A site that mixes exposed hydrocarbon with positive charge poses a double problem: a binder has to cover the nonpolar surface while giving nearby lysines, arginines and backbone groups partners that can replace water. The site considered here lies on a replication initiator A N-terminal domain-containing protein from Eubacteriales, and the binder is a nanobody. All structures and outcomes below are computed, so each change in binding is a prediction and not an experimental finding.

Target sequence: MFTFFRLPKCLVNNVYFAELSADAKLLYAFFLDRVSLSIKNGWIDDKGRVFIYYSVKRVCKDLNCGTQKACKLLDELEKAGVLERKRQGPGKPNKLYLKKVF

Starting nanobody sequence: EVQLVESGGGLVQAGDSLRLSCTASGRLSDHSSVAWFRQAPGKEREFVSVIILIGGYTDYADSVRGRFSISADSAKNTVYLQMNSLKPEDTAVYYCAVDSDEFFSASRDESSYDHWGQGTQVTVSS

Structure prediction before any mutation:
């Protein structure tokens, strides 16, 4: 049995995303996979938008990278407009909203 | 641009079942959600049900919860609305719509949808 992540081809083929690093594109694919889990967990806000939880520590583990690189990848995705992070207050994890790029 | 075609409407008796279909000309997976709305004569269009295509999240208006079931068949590019235990109050034109949100979403608000089908009539007699 094979498992896989889906990477939208436009992240590779569209010049708008040319400045995204390969690792940032991979991180997007990990986030897209987490959308399905968020749906099963009922992580949908009061406006009907799906959000995910995904910590910097988790990024470090999943990409085998340090904290500085993980933060830079998150910043790349946010600067490209495909990720929005919403602060929830002290002691609560940020909600991450993923934009459809297909 | 996606085009949506509803089918499966008709005249039935109270207590009967119907299954509506919404078939898209483009890939449904390019959208996060598909919703059903309905409009009875002289009334505003109201939310019926929504499905998020990734993962299959569903939501229902209180008036249909437990009687209606929404599902998707991505291979056929089609969303279904199974309507059981129909009541005369369910009489309406039923529309399917796809979301326009840039983010993954399942909104109850009709303003979140900008591509709509032409509708299919459901009439439930007592």
């Amino acid at each position: 049995m094979f498992t896989f992540f889906r990477l939208p081809k436009c992240l590779v083929n569209n010049v708008y995303f040319a400045e995204l690093s390969a690792d940032a594109k991979l991180l997007y694919a990990f986030f897209l996979d987490r959308v399905s889990l968020s749906i099963k967990n009922g992580w949908i806000d009061d406006k009907g938008r799906v959000f995910i939880y995904y910590s910097v520590k988790r990024v470090c583990k999943d990409l085998n990278c340090g904290t500085q690189k993980a933060c830079k990848l998150l910043d790349e995705l946010e600067k490209a407009g495909v990720l929005e992070r919403k602060r929830q207050g002290p002691g609560k994890p940020n909600k991450l909203y993923l934009k459809k790029v297909f | 641009e996606v085009q949506l075609v509803e089918s499966g409407g008709g005249l039935v008796q109270a207590g009967d079942s119907l299954r509506l279909s919404c078939t898209a000309s483009g890939r449904l997976s390019d959208h996060s959600s598909v919703a059903w709305f309905r409009q009875a004569p002289g009334k505003e269009r109201e939310f019926v049900s929504v499905i998020i295509l990734i993962g299959g999240y569903t939501d229902y208006a209180d008036s249909v919860r437990g009687r209606f079931s929404i599902s998707a068949d991505s291979a056929k590019n089609t969303v279904y609305l199974q309507m059981n235990s129909l009541k005369p109050e369910d009489t309406a034109v039923y529309y399917c719509a796809v979301d326009s949100d840039e983010f993954f979403s399942a909104s109850r608000d009709e303003s979140s949808y900008d591509h709509w089908g032409q509708g299919t009539q459901v009439t439930v007699s007592s």

Residues are numbered sequentially along each chain, without an antibody numbering scheme. In the starting model, the nanobody's CDR3 runs along the target's Gly48 to Val50 and Leu98 to Lys100, while CDR2 meets a helix and CDR1 approaches Lys100. Each round alters the reference, the best design up to that point, and is compared with it. Substitutions are always in the nanobody.

## Round 1: Ala106 to Ser

Changing Ala106 to Ser in CDR3 sends computed binding sharply down. The alanine forms a backbone-to-backbone hydrogen bond with the target's Gly48, whereas the variant cannot be placed reliably on the target. Serine could in principle make the same bond, so the contacts leave the loss unexplained. The reference stays as it is.

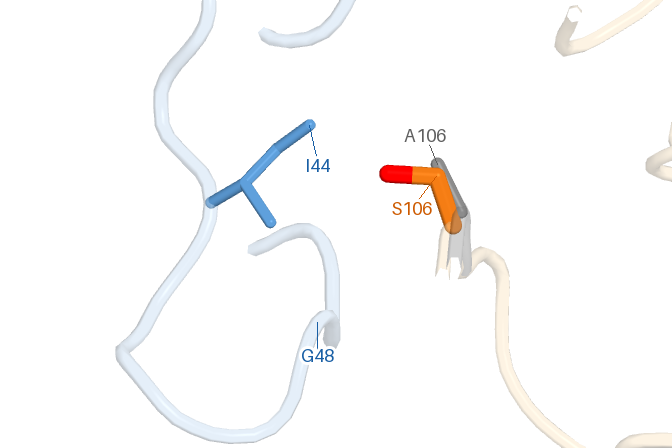
Ala106 to Ser near target Ile44 and Gly48, with the old side chain gray, the new one orange and target residues blue, as in all close-ups. Each close-up shows one of several predicted models, with close polar atoms joined by dashes; a bond that most other predictions lack is treated as absent in the text.

## Round 2: His31 to Ser, Ser105 to Gln

With His31 to Ser in CDR1 and Ser105 to Gln in CDR3, computed binding drops steeply. In the reference, His31 only grazes the target's Lys100, and Ser105 rests against the target's Arg49. The variant has no dependable modelled position. Glutamine may be too long for the space beside Arg49, but the two effects cannot be separated, and neither substitution is kept.

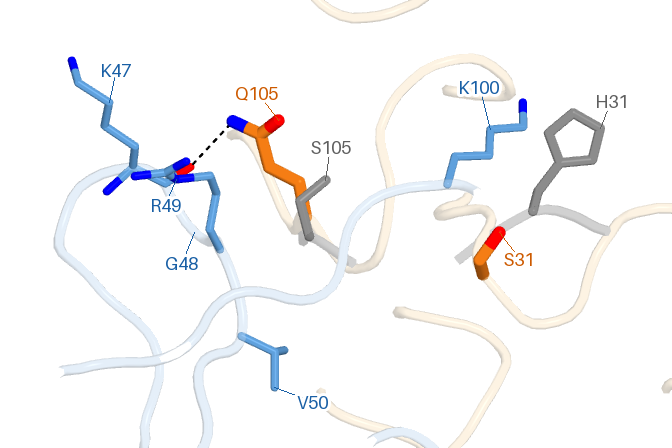
Ser105 to Gln and His31 to Ser, with target Lys47, Gly48, Arg49, Val50 and Lys100.

## Round 3: Ile54 to Leu

Ile54 to Leu, in CDR2, leaves computed binding about level. Isoleucine lies against the target's Leu32; leucine instead meets Ile39 on the same helix, and the nanobody's Tyr57 loses its own contact with Ile39. The isomers seem to trade one nonpolar contact for another with no net benefit. Ile54 remains.

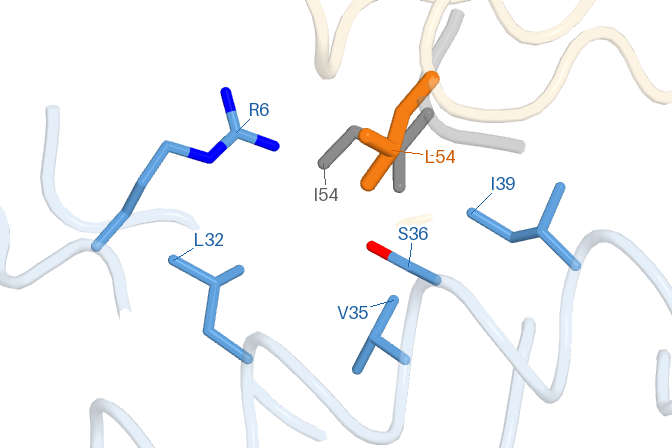
Ile54 to Leu, with target Arg6, Leu32, Val35, Ser36 and Ile39.

## Round 4: Ile54 to Ala, Phe103 to Gly

Computed binding falls a long way when Ile54 to Ala is combined with Phe103 to Gly. The ring of Phe103, in CDR3, lies among the target's Arg49, Glu84, Tyr97, Leu98 and Lys99, while Ile54 covers target Leu32. Both substitutions strip away nonpolar surface, and glycine also loosens the backbone. Either could account for the lack of a credible complex, and both are discarded.

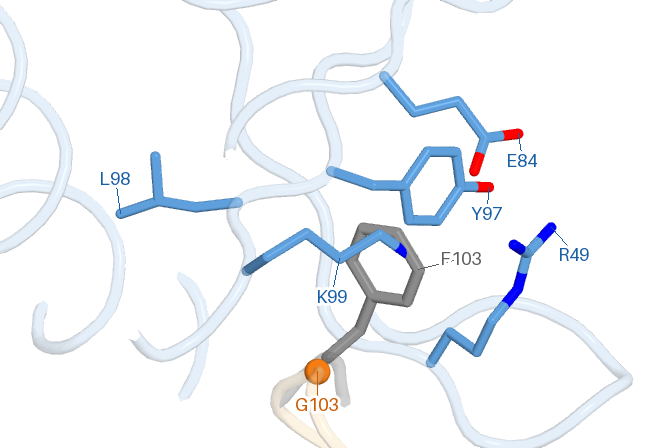
Phe103 to Gly, with target Arg49, Glu84, Tyr97, Leu98 and Lys99.

## Round 5: Gly55 to Ala, Phe103 to Val

Pairing Gly55 to Ala with Phe103 to Val brings computed binding far down. Gly55, in CDR2, skims the target's Ser36 and Ile39, where an added methyl group might crowd the helix or strain the loop. Valine offers less surface than phenylalanine to the patch around target Tyr97. The variant's placement is too uncertain to tell these possibilities apart, and the reference stands.

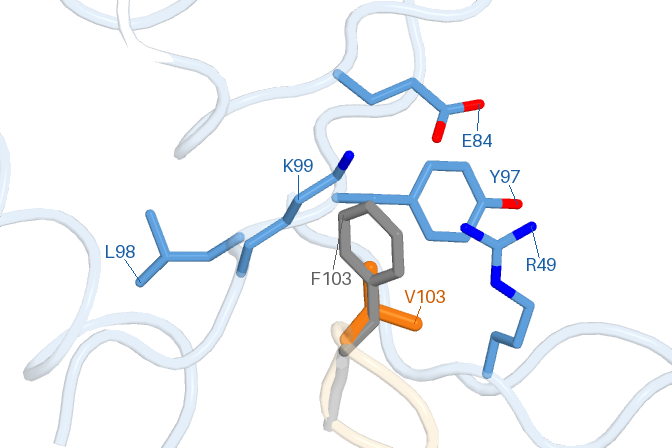
Phe103 to Val, with target Arg49, Glu84, Tyr97, Leu98 and Lys99.

## Round 6: Asp30 to Ser, Phe103 to Tyr

After Asp30 to Ser and Phe103 to Tyr, computed binding is essentially unchanged. Position 30, in CDR1, stays at the fringe of the target's Lys100 and Phe102. Tyrosine retains the contacts of the phenylalanine and adds a hydrogen bond to target Glu84. Such a bond may only repay the cost of taking both groups out of water, although an offsetting effect from Ser30 is possible. The pair is not adopted.

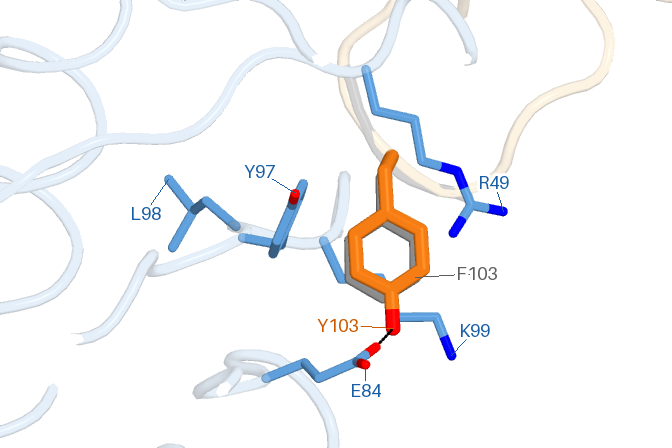
Phe103 to Tyr, with target Arg49, Glu84, Tyr97, Leu98 and Lys99.

## Round 7: Ser32 to Arg

Ser32 to Arg, in CDR1, takes computed binding up. The serine touches the target's Lys100, yet the arginine has no lasting contact with the target. The changes appear elsewhere: the nanobody's His31 settles against target Lys100 and Phe102, and its Tyr57 reaches target Gly42, while its Phe104 loses contact with target Leu98. The benefit is therefore probably indirect, perhaps through a reshaping of CDR1. This variant becomes the reference.

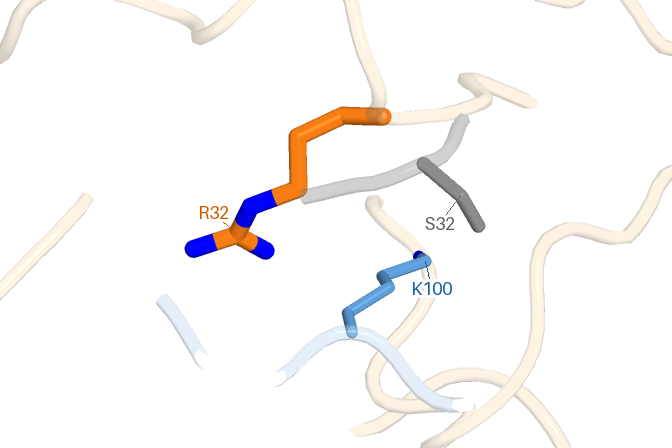
Ser32 to Arg, with target Lys100.

## Round 8: Phe104 to Asp

Replacing Phe104 with Asp in CDR3 makes computed binding plunge. The phenylalanine occupies a largely nonpolar pocket formed by the target's Leu32, Val35, Val50, Lys100 and Phe102, and its backbone hydrogen-bonds with that of Val50. No trustworthy complex emerges with aspartate. A short, charged side chain would leave the pocket unfilled and be costly to bury, even with a lysine nearby. Phe104 stays.

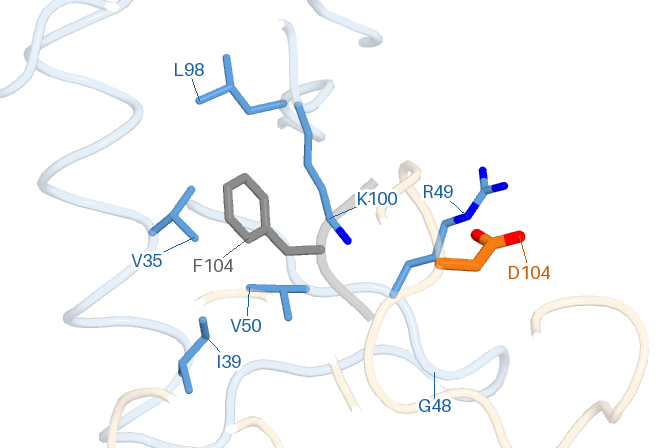
Phe104 to Asp, laid onto the earlier design's pose, with target Val35, Ile39, Gly48, Arg49, Val50, Leu98 and Lys100.

## Round 9: Phe104 to Gly

Phe104 to Gly also lowers computed binding greatly. The ring that filled the pocket between the target's Leu32, Val35 and Val50 is gone, and the nanobody finds no well-defined position. Since glycine adds no charge, the shared cause in this round and the previous one is likely to be the loss of nonpolar bulk. The reference is retained.

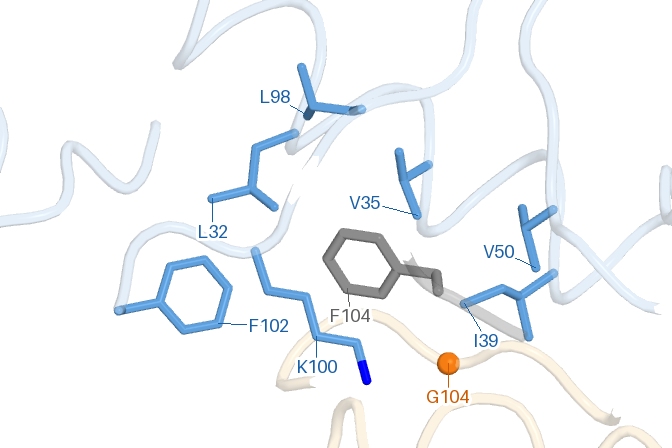
Phe104 to Gly, laid onto the earlier design's pose, with target Leu32, Val35, Ile39, Val50, Leu98, Lys100 and Phe102.

## Round 10: Asp101 to Glu, Ser105 to Asp

Two CDR3 substitutions, Asp101 to Glu and Ser105 to Asp, together push computed binding far down. Glu101 preserves the salt bridge with the target's Arg49 but loses the backbone hydrogen bond to target Lys100. Asp105 still lies against Arg49 and now forms a salt bridge with it too. The nanobody's Phe104 regains target Leu98, and its Tyr57 leaves target Gly42.

The extra charge pairing does not rescue the design. The lost hydrogen bond may matter more, or the acids may crowd each other around one arginine. Neither substitution is carried forward.

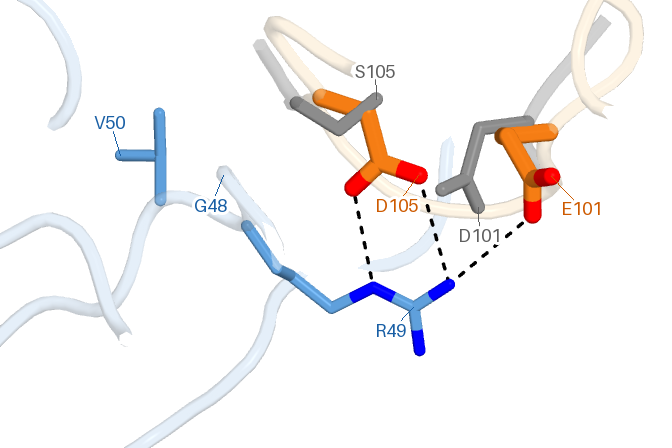
Ser105 to Asp and Asp101 to Glu, with target Gly48, Arg49 and Val50.

## Round 11: Asp101 to Arg, Ser107 to Tyr

A large fall in computed binding follows Asp101 to Arg with Ser107 to Tyr. The first puts a positive charge where aspartate paired with the target's Arg49. The second adds a bulky ring at a CDR3 position that only brushes target Lys47 and Gly48. Repulsion is a plausible cause, but the variant has no reliable placement and the tyrosine may contribute. Both are dropped.

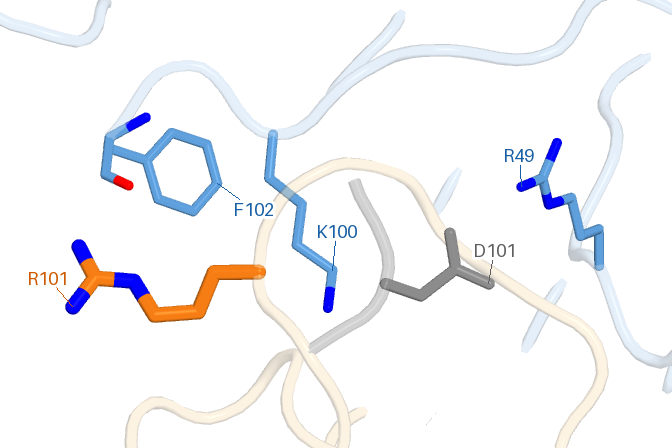
Asp101 to Arg, laid onto the earlier design's pose, with target Arg49, Lys100 and Phe102.

## Round 12: Phe103 to Val

On its own, Phe103 to Val hardly moves computed binding. Valine keeps contact with the target's Arg49 and Lys99, gives up Glu84, Tyr97 and Leu98, and gains a backbone hydrogen bond to Lys100. The nanobody's Asp101 and Ser105 also lose their interactions with target Arg49.

A ring is thus dispensable here in this background, despite its broad contacts. That casts suspicion on Gly55 to Ala in round 5, although the earlier variant also lacked Arg32. The reference keeps Phe103.

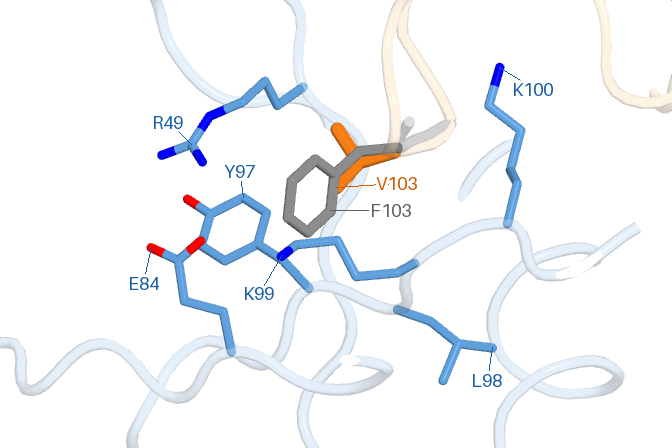
Phe103 to Val, with target Arg49, Glu84, Tyr97, Leu98, Lys99 and Lys100.

## Round 13: Ser105 to Gly

Computed binding goes down markedly with Ser105 to Gly. Serine sits against the target's Arg49, whereas glycine makes only faint contact with Gly48, Arg49 and Val50. The nanobody's Phe104 recovers target Leu98, but its Arg32 comes close to the like-charged target Lys100. Because round 12 tolerates losing the contact between Ser105 and Arg49, added loop flexibility or the new repulsion may be the better explanation. Ser105 is kept.

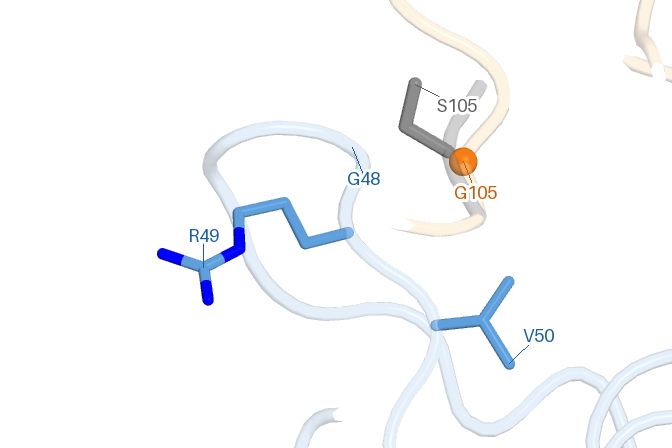
Ser105 to Gly, with target Gly48, Arg49 and Val50.

## Round 14: Tyr57 to Met, Phe104 to Gln

Tyr57 to Met together with Phe104 to Gln takes computed binding steeply down. Tyr57, in CDR2, lies against the target's Gly42 and Ile44, and Phe104 fills the nonpolar pocket. With both rings removed, the modelled complex is uncertain. A polar amide at position 104 would fit the pattern of rounds 8 and 9, but methionine's share is unknown. The reference is unchanged.

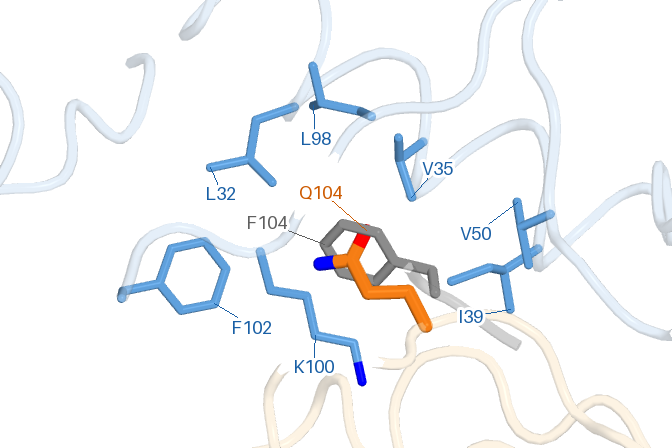
Phe104 to Gln, laid onto the earlier design's pose, with target Leu32, Val35, Ile39, Val50, Leu98, Lys100 and Phe102.

## Round 15: Phe103 to Asp

With Phe103 to Asp, computed binding suffers a large drop. The ring's contacts from the target's Arg49 across to Tyr97 and Lys99 give way to no dependable arrangement. Valine is tolerated here, so smaller size alone is an unlikely cause. This patch seems to need hydrocarbon, and a carboxylate might also be repelled by target Glu84. The substitution is set aside.

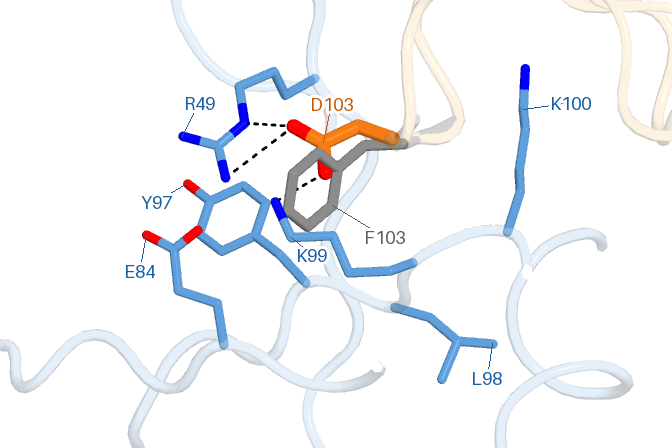
Phe103 to Asp, with target Arg49, Glu84, Tyr97, Leu98, Lys99 and Lys100.

## Round 16: Glu102 to Asp, Phe104 to Trp

Combining Glu102 to Asp with Phe104 to Trp sends computed binding up. Tryptophan keeps the pocket contacts and the backbone hydrogen bond with the target's Val50, and extends to target Leu98. Asp102 loses the salt bridge with target Lys99, but still lies against that residue and keeps its backbone pairing with target Lys100. The nanobody's His31 no longer rests against Lys100, though it has a backbone hydrogen bond to it.

Fuller occupation of the pocket by the larger ring is an attractive explanation, but neither substitution is tested alone. Both enter the new reference.

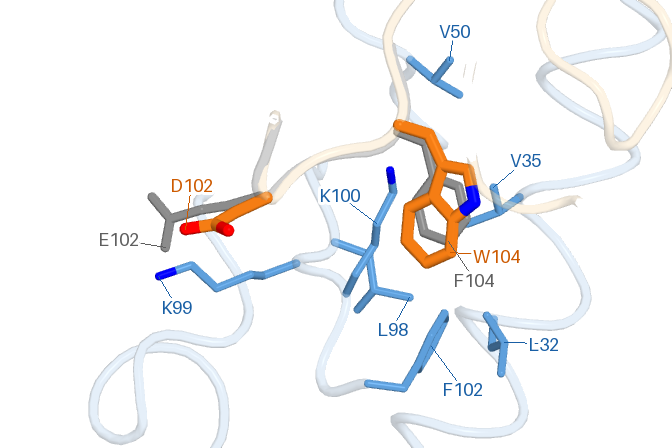
Phe104 to Trp and Glu102 to Asp, with target Leu32, Val35, Val50, Leu98, Lys99, Lys100 and Phe102.

## Round 17: His31 to Arg, Ser105 to Asn

His31 to Arg with Ser105 to Asn drives computed binding far down. Arg31 retains the histidine's backbone hydrogen bond to the target's Lys100 and its contact with target Phe102, while also leaning against Lys100 and hydrogen-bonding to the Phe102 backbone. Asn105 touches target Arg49, as serine does. The nanobody's Asp30 gains a salt bridge with target Arg6, and its Ile54 meets target Ile39.

These added contacts do not explain the decline. Extra positive charge near Lys100 or a poor fit at position 105 could be responsible. The reference stands.

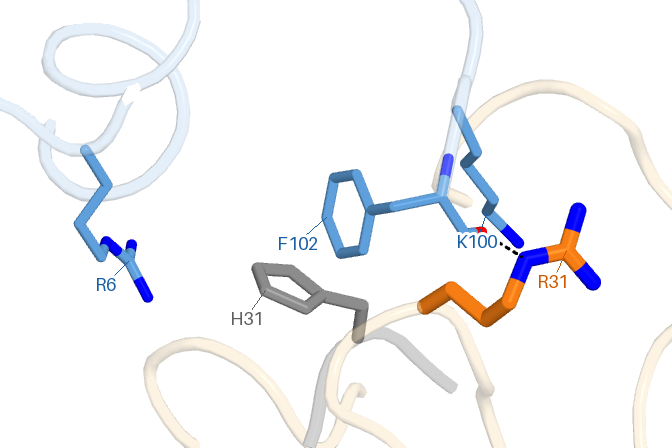
His31 to Arg, with target Arg6, Lys100 and Phe102.

## The final design and what the target wants

The best design is the round 16 variant, carrying Ser32 to Arg, Glu102 to Asp and Phe104 to Trp. Its computed binding is far above that of the starting nanobody, and its interface is modelled with confidence.

Final nanobody sequence: EVQLVESGGGLVQAGDSLRLSCTASGRLSDHRSVAWFRQAPGKEREFVSVIILIGGYTDYADSVRGRFSISADSAKNTVYLQMNSLKPEDTAVYYCAVDSDDFWSASRDESSYDHWGQGTQVTVSS

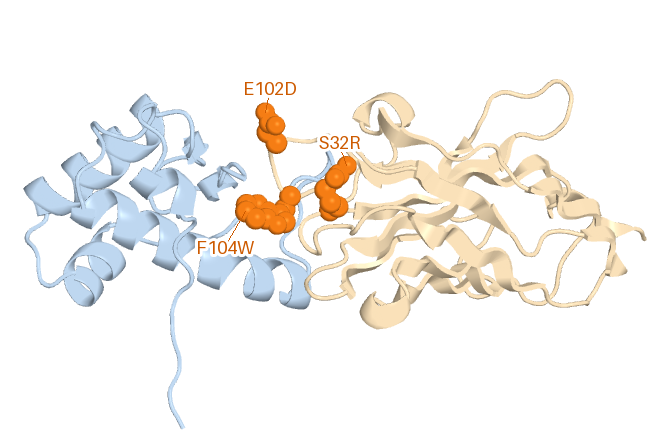
The whole final complex, with the target pale blue, the nanobody pale orange and the side chains that differ from the start shown as orange spheres.

The predictions favor a CDR3 that pairs its backbone with the target's Gly48, Val50 and Lys100 and places a large aromatic side chain at position 104, in the pocket lined by target Leu32, Val35, Val50, Leu98 and Phe102. Position 103 is more permissive: Phe, Val and, in a paired change, Tyr all serve, while Asp does not. The nanobody's Asp99 and Asp101 face target Lys100 and Arg49 respectively, although Asp99 is never varied and Asp101 never alone. A salt bridge from position 102 appears optional.

Around this core, the favored design keeps Ser105 and Ala106, covers target Ile39 and Ile44 with the nonpolar surfaces of Ile52 and Tyr57, and holds His31 against target Phe102, apparently helped indirectly by Arg32. The predictions argue against small or polar residues at position 104, a carboxylate at 103 and even modest changes at 105 or 106. They also caution against judging a design by added salt bridges or hydrogen bonds, which in these rounds do not by themselves bring higher computed binding.